Side-chain changes in a minibinder against dynein light chain

The target is dynein light chain from core chlorophytes.

Target sequence: MGAESMQQLSTEDNGFDGLTEDDLVDDAEVDTMIRETITQVVGDSTFALSKVQQWAATIPENCLKRLVALNKPFKFVVTCNLTQQAGAGLHSACCTRWNEKTDGKLAVQWENSQVLVLLTVYWMAI

Starting minibinder: SEKELIKRIRKLFEEEMQIYSKYQRGEYSSEDIKKIENLKKELEQLKKENKGASKKTIRMFESAIDFAEELLEKMQ

Predicted structure:
Amino acid sequence: MGAESMQQLSTEDNGFDGLTEDDLVDDAEVDTMIRETITQVVGDSTFALSKVQQWAATIPENCLKRLVALNKPFKFVVTCNLTQQAGAGLHSACCTRWNEKTDGKLAVQWENSQVLVLLTVYWMAI
Amino acid sequence: SEKELIKRIRKLFEEEMQIYSKYQRGEYSSEDIKKIENLKKELEQLKKENKGASKKTIRMFESAIDFAEELLEKMQ
């Protein structure tokens, strides 16, 4: 199957499908939001099962609230994985079929001495 | 400028989120309630001063104000 005829029909909105650049999600801003969210929730805390269960609900919720507050025309999905800091690697992967010009993701690995958090944000234009 | 106004709204919302985090941990005080009330008033005043702002910016004001109102209800 050739993709050579995906010549876009673009012309108007610089290829962002009716979105302006101000509507788009800024990766650096999301990175800051993620890190601030995790730090506010976890900080220097130690690993305990009851805390991790609370954090697994709280971290994505607070991150999502910050993302929604941007008031951008996007759907957001936030995933959060927490594990005890044990030195073992964590491998995570995803696959998407979306609008490469507007949609994206950012995964942040955050650590303190006892906790590892992997928080991933996906954004997709409405 | 509109960009500076948006930055101001986001800063005020982040202050609300910091207090929300204290609420989630059960670690808030009457001082935090007063801070949320003041943040709400500031957002309301800025919204009033900027009635000509874009529809997006007005929604940002309203969202941050609504968040403060909901948080105040929870902190009661």
């Amino acid at each position: 199957m050739g993709a050579e005829s995906m010549q876009q029909l673009s012309t108007e909105d610089n290829g962002f499908d009716g979105l302006t650049e101000d509507d788009l999600v800024d990766d650096a801003e999301v990175d800051t939001m993620i890190r601030e969210t995790i730090t506010q929730v976890v900080g220097d805390s130690t690993f305990a099962l009851s805390k991790v269960q609370q954090w697994a609900a709280t971290i994505p919720e607070n991150c999502l609230k910050r993302l929604v507050a941007l008031n951008k025309p996007f759907k957001f999905v936030v995933t959060c994985n927490l594990t005890q800091q044990a030195g073992a690697g964590l491998h995570s992967a995803c696959c998407t079929r979306w609008n490469e010009k507007t949609d994206g993701k950012l995964a942040v690995q955050w650590e303190n001495s006892q906790v590892l958090v992997l928080l991933t944000v996906y954004w997709m234009a409405i | 400028s509109e960009k500076e106004l948006i930055k101001r709204i986001r800063k005020l919302f982040e202050e609300e989120m910091q207090i929300y985090s204290k609420y989630q941990r059960g670690e808030y005080s009457s001082e935090d309630i007063k801070k949320i009330e003041n943040l709400k008033k500031e957002l309301e005043q800025l919204k009033k001063e900027n009635k000509g702002a874009s529809k997006k910016t007005i929604r940002m004001f309203e969202s941050a104000i609504d968040f403060a109102e909901e948080l105040l209800e929870k902190m009661q």

All structures and binding effects described here are computed predictions, and none has been tested by experiment.

1. Q24Y scored far below the starting design, which was the first parent (the best design so far, on which each trial was built). Q24, on binder helix 1, had hydrogen-bonded to target N62. With tyrosine there, the binder could not be placed reliably on the target. The rigid ring may have been too bulky for a spot suited to a slim amide.

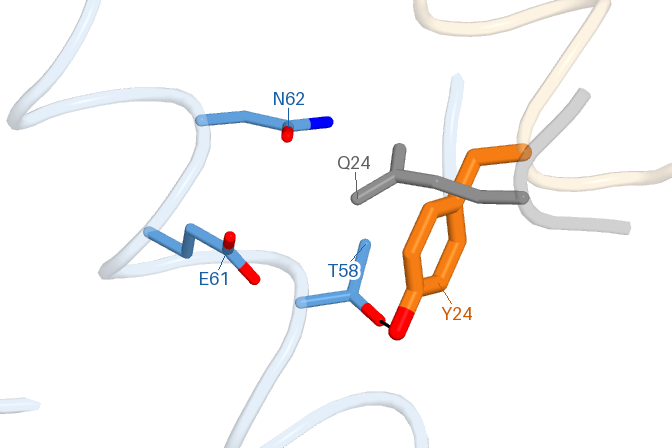
Q24Y beside target T58, E61 and N62, with the old side chain in gray, the new one in orange and target residues in blue. The close-ups each come from a single predicted structure, whose polar contacts are dashed; only those that persist from model to model count as bonds in the text.

2. E14K was predicted to be very damaging. In the parent, E14 on helix 1 formed a salt bridge with target R66 while lying close to the like-charged target E36. The variant had no dependable binding mode. Lysine might have suited E36, but it would also have turned attraction to R66 into repulsion, which probably mattered more.

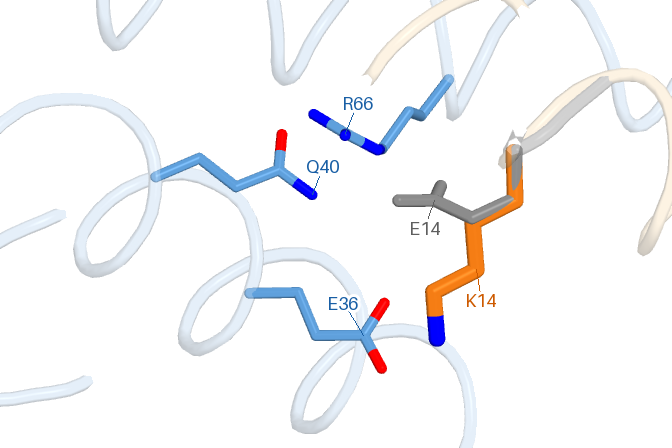
E14K laid onto the parent's pose, with target E36, Q40 and R66.

3. For E14D/Q24L, the predicted effect was strongly negative, and no convincing complex emerged. Aspartate keeps the charge that paired with target R66 but has a shorter reach, while leucine cannot reproduce the hydrogen bond to target N62. Either helix 1 mutation could have been responsible, and this trial did not separate them.

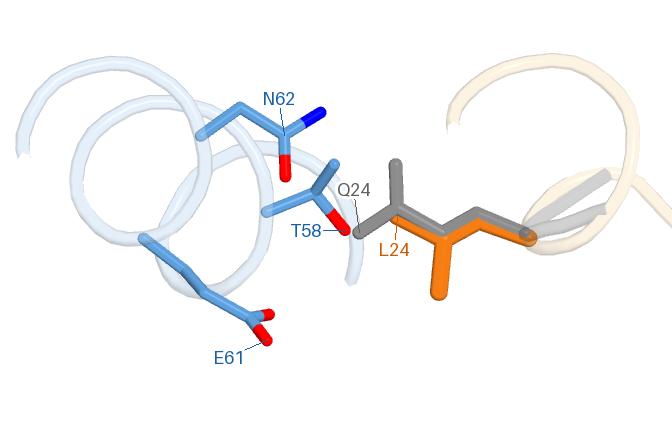
Q24L from the double mutant, laid onto the parent's pose, with target T58, E61 and N62.

4. Q24K was predicted to bind much worse, and its position on the target was uncertain. Lysine is flexible and can donate hydrogen bonds, yet it did not stand in for the glutamine that met target N62. This suggested a need for the size and geometry of the neutral amide, beyond simple polarity.

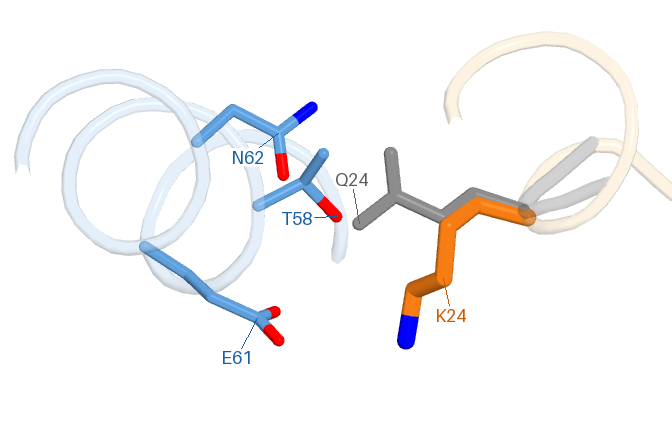
Q24K superimposed on the parent's pose, near target T58, E61 and N62.

5. M17Q scored far below the parent. Binder M17, on helix 1, had rested against target N62, K65 and R66, whereas the variant gave no trustworthy pose. Lysine and arginine have long hydrocarbon stems beneath their charged tips, and methionine can pack against these. Glutamine, although similar in length, probably brought too much polarity to that surface.

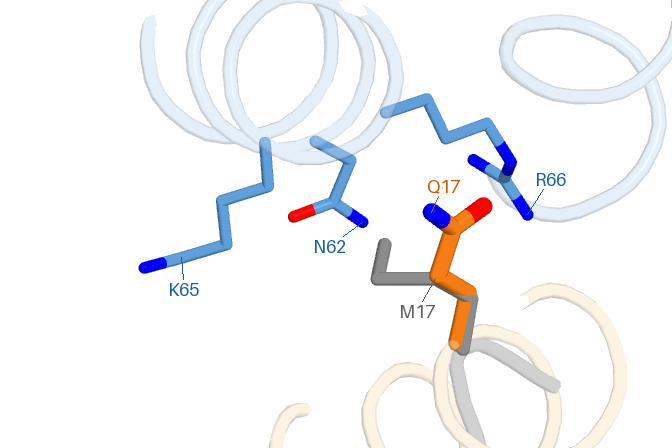
M17Q laid onto the parent's pose, with target N62, K65 and R66.

6. S63I was predicted to be advantageous and became part of the parent. The serine, on helix 3, had made no lasting contact with the target. Isoleucine reached target A69 and N71, where a helix gives way to a loop, and the larger nonpolar side chain likely filled a gap there. The design improved even though binder S21 lost its hydrogen bond to target Q40.

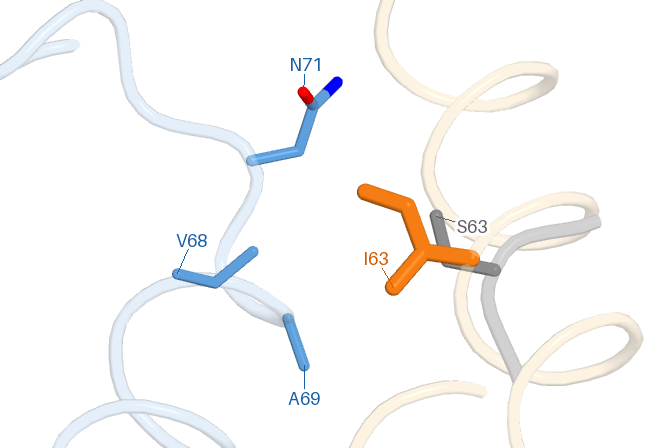
S63I with target V68, A69 and N71.

7. M17H/Y20H was predicted to be very harmful. On helix 1 of the parent, M17 lay against target N62, K65 and R66, while Y20 hydrogen-bonded to target E61 and leaned on N62 and K65. The double mutant had no reliable placement. Histidine is more polar than methionine and shorter than tyrosine, so both packing and hydrogen bonding may have suffered, but neither mutation could be singled out.

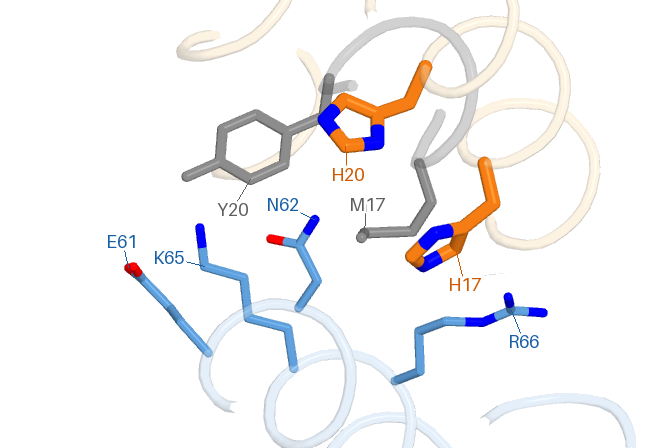
M17H/Y20H with target E61, N62, K65 and R66.

8. K56R/R59N scored above the parent, and both helix 3 mutations were carried forward. Binder K56 had formed a salt bridge with target D23 and a hydrogen bond from its own backbone to target N71. Arginine lost the salt bridge and came near the like-charged target K72, but it kept the backbone bond, packed against N71 and added a hydrogen bond to the backbone of target L70. Binder position 59 touched N71 both before and after. Arginine's broad, donor-rich tip was a plausible source of the gain, although the paired mutations left the credit unresolved.

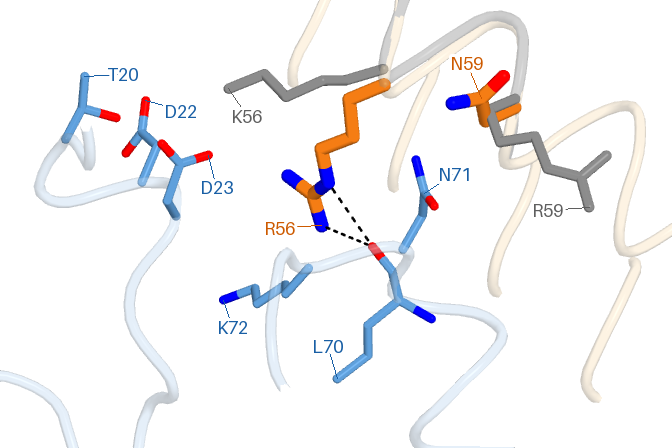
K56R/R59N with target T20, D22, D23, L70, N71 and K72.

9. Q24L on its own had a strongly negative predicted effect. Leucine has no polar group to continue the hydrogen bond to target N62, and the modeled binder found no well-defined position. This mutation was therefore enough to do serious damage on the current parent, which left open whether E14D had contributed in trial 3.

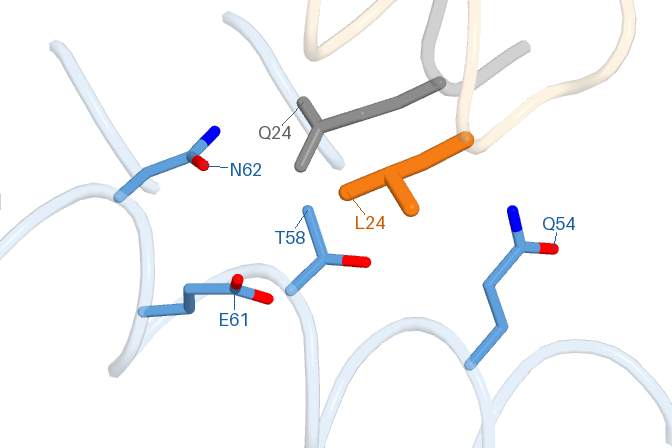
Q24L with target Q54, T58, E61 and N62.

10. R56Y was predicted to bind much worse. Tyrosine preserved the hydrogen bonds to target L70 and N71 and the packing against N71, and it removed the like-charge pairing with target K72. Binder M60 also gained contact with N71. These contacts did not explain the drop. Losing a positive charge near the acidic target D22 and D23 may have played a part.

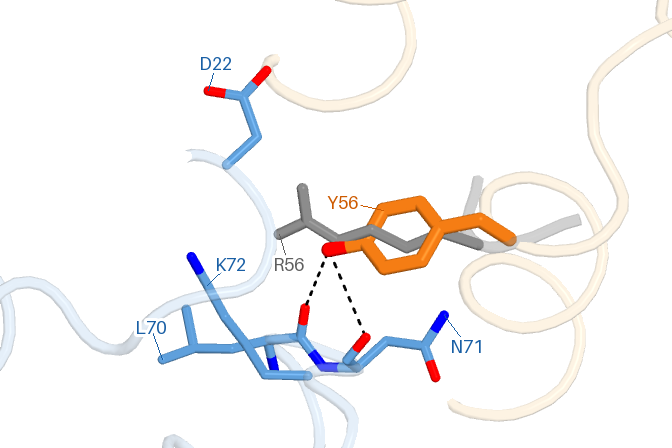
R56Y with target D22, L70, N71 and K72.

11. F13L was predicted to be highly damaging. The phenylalanine on helix 1 had spanned target K65, R66 and A69, whereas leucine reached only A69. Binder R10 also lost its packing against target L70, and a new salt bridge between binder E70 and target K65 did not compensate. Hydrophobicity alone was apparently insufficient without the ring's broad face to cover the two long target side chains.

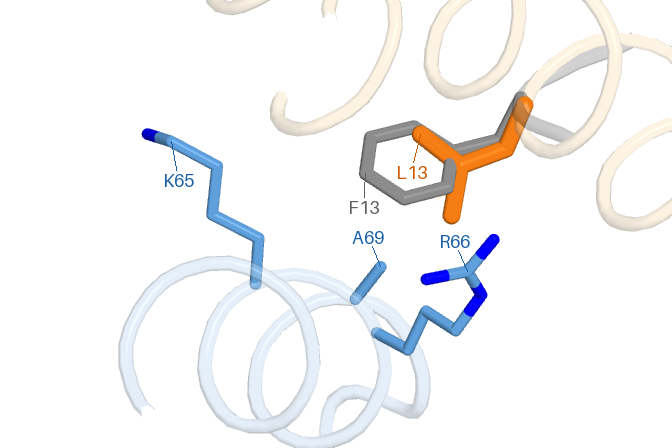
F13L with target K65, R66 and A69.

12. With I6R, the predicted effect was positive, and the variant became the parent. The isoleucine, early in helix 1, had no consistent partner on the target, but arginine formed a salt bridge with target D22. Binder R56 also gained a hydrogen bond to the backbone of target N71 and packing against target K72, while binder M60 settled against target L70. The new charge pair may have helped seat this end of the interface.

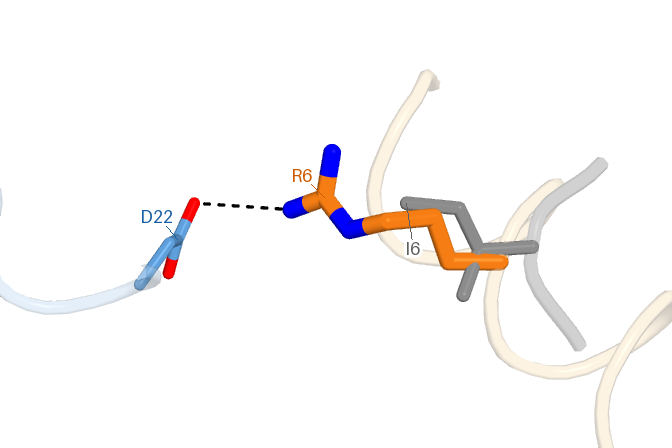
I6R with target D22.

13. I36V was predicted to be harmless but offered no gain, so the parent was retained. Neither isoleucine nor valine at this helix 2 position made a persistent target contact, which was consistent with the loss of one methylene group having little effect.

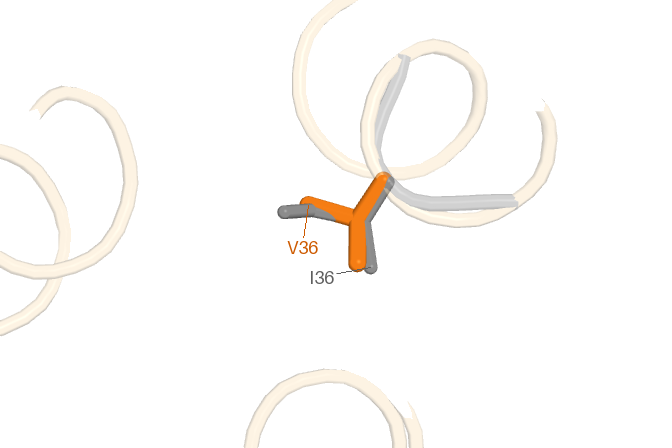
I36V, with no target residue close enough to be drawn.

14. K55Q scored about level with the parent and was not kept. Lysine and glutamine at this helix 3 position both only grazed target N71. With so little contact, the positive charge seemed to contribute little.

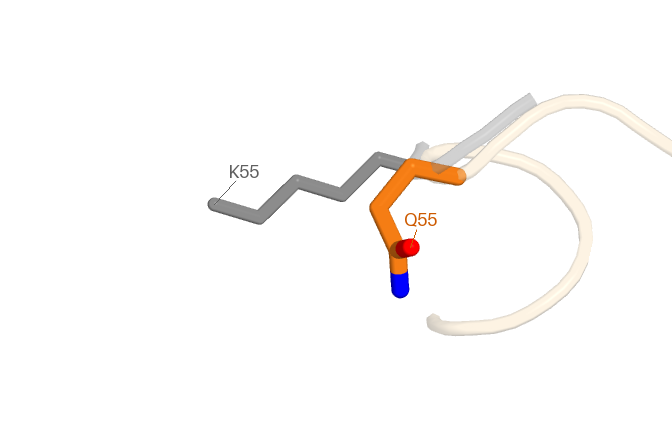
K55Q, with no target residue within drawing range.

15. K3E was predicted to be tolerated, with essentially no change, and was not carried forward. The lysine near the start of helix 1 had only brushed target D22, and glutamate made no sustained contact. Even a charge reversal went unpenalized, probably because a side chain at the rim can turn toward solvent.

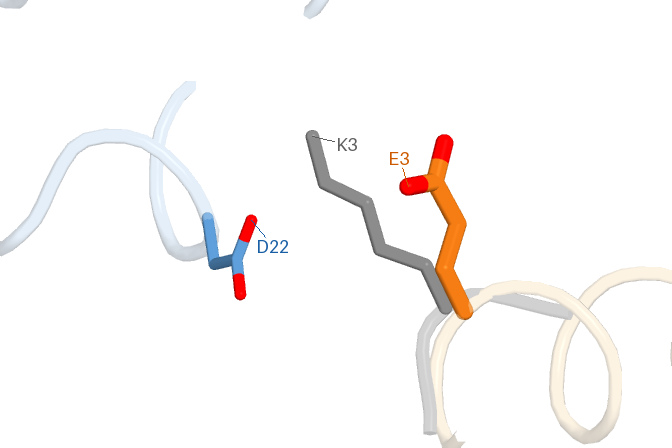
K3E with target D22.

16. R10L was predicted to be helpful and joined the parent. The arginine on helix 1 had packed against target E29 and L70 and formed a salt bridge with E29. Leucine gave up E29, kept L70 and added target A69. A compact nonpolar side chain presumably matched those two hydrophobic residues better, and an exposed salt bridge can be worth little when water competes for both charges.

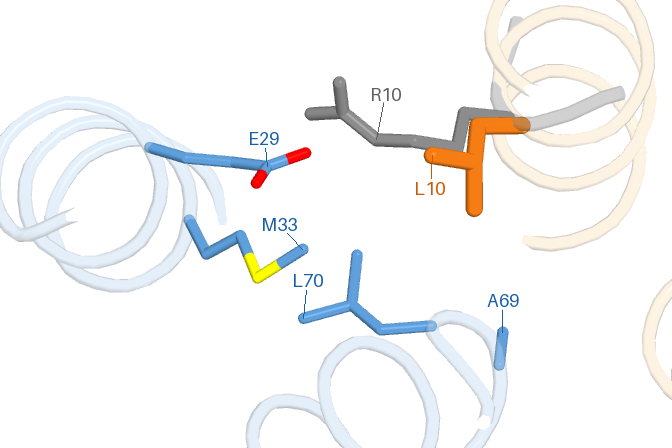
R10L with target E29, M33, A69 and L70.

17. The predicted effect of D32S was neutral, leaving the parent unchanged. This helix 2 position had no regular contact with the target as either aspartate or serine, so removing its negative charge had no evident interaction to disturb.

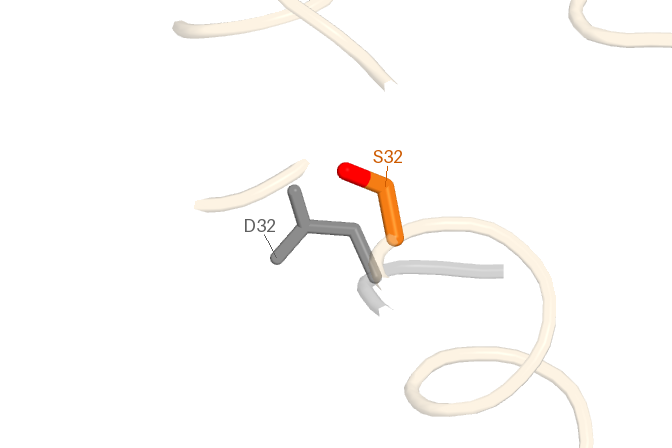
D32S, with no target residue near enough to show.

18. S21M scored about the same as the parent and was not adopted. Both side chains lay against target Q40 from helix 1. Binder Y20 gained packing against target E61, and binder E14 was no longer close to the like-charged target E36, but binder Q18 lost its hydrogen bond to Q40. These changes may have canceled out.

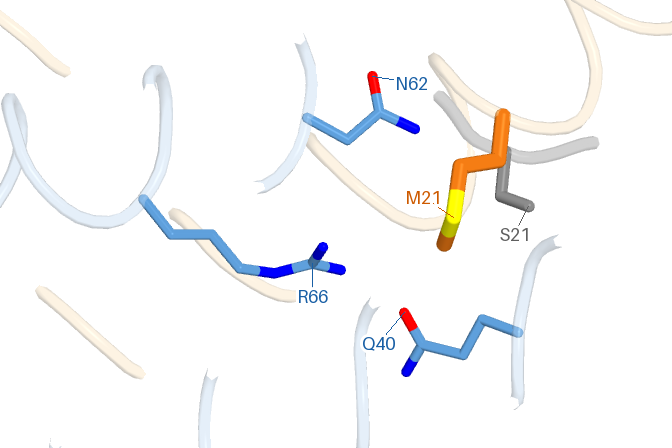
S21M with target Q40, N62 and R66.

19. R56E was predicted to bind worse, so arginine stayed. Glutamate retained only the hydrogen bond from its own backbone to target N71, losing the bonds to the backbone of target L70 and N71 and the packing against N71 and K72. Binder R6 also lost its salt bridge with target D22, and binder M60 shifted from target L70 to N71. A carboxylate cannot donate hydrogen bonds to backbone carbonyls, which likely contributed. That could not be the whole story at this position, since tyrosine had kept its parent's hydrogen bonds and suffered a larger drop.

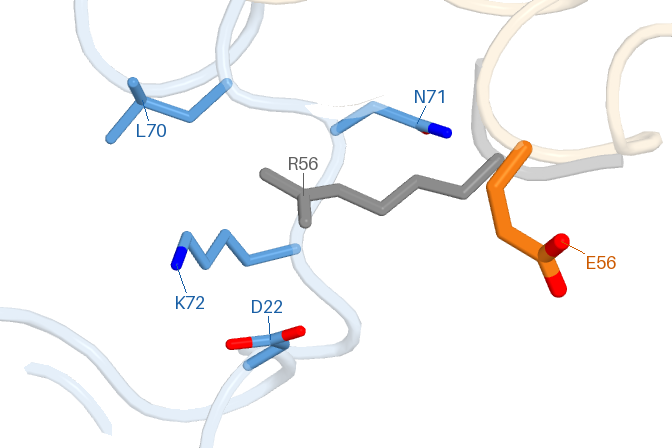
R56E with target D22, L70, N71 and K72.

The best design overall came from trial 16. It carried I6R/R10L/K56R/R59N/S63I, scored far above the starting design and had a confidently predicted interface.

Final sequence: SEKELRKRILKLFEEEMQIYSKYQRGEYSSEDIKKIENLKKELEQLKKENKGASKRTINMFEIAIDFAEELLEKMQ

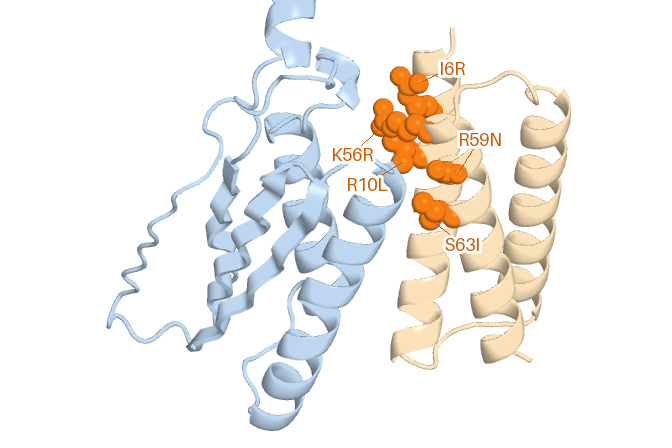
The whole final complex, with the target in pale blue, the binder in pale orange and the side chains that differ from the start as orange spheres.

Against this target, the predictions favored a binder whose helix 1 covered the target helix from E61 to L70 with nonpolar side chains. That meant a broad aromatic ring at binder position 13 over target K65, R66 and A69, methionine at 17 over N62, K65 and R66, and leucine at 10 against A69 and L70. Around that core they favored well-matched polar partners: binder Q24 for target N62, binder E14 for target R66 and binder R6 for target D22. Binder Y20 supplied packing and a hydrogen bond to target E61, although it was never varied alone.

On helix 3, the predictions favored isoleucine over serine at 63, against target A69 and N71, and arginine at 56, introduced together with N59, for hydrogen bonds to the target backbone at L70 and N71. Binder M60 and F67 added packing against target L70 and K65, respectively, but were not mutated.

The changes to avoid, by these predictions, were tyrosine, lysine or leucine at binder position 24, a charge reversal at 14, a polar replacement at 17, a smaller side chain such as leucine at 13, and tyrosine or glutamate at 56. Binder positions 3, 21, 32, 36 and 55 each accepted the one substitution tried, with no clear predicted gain or loss.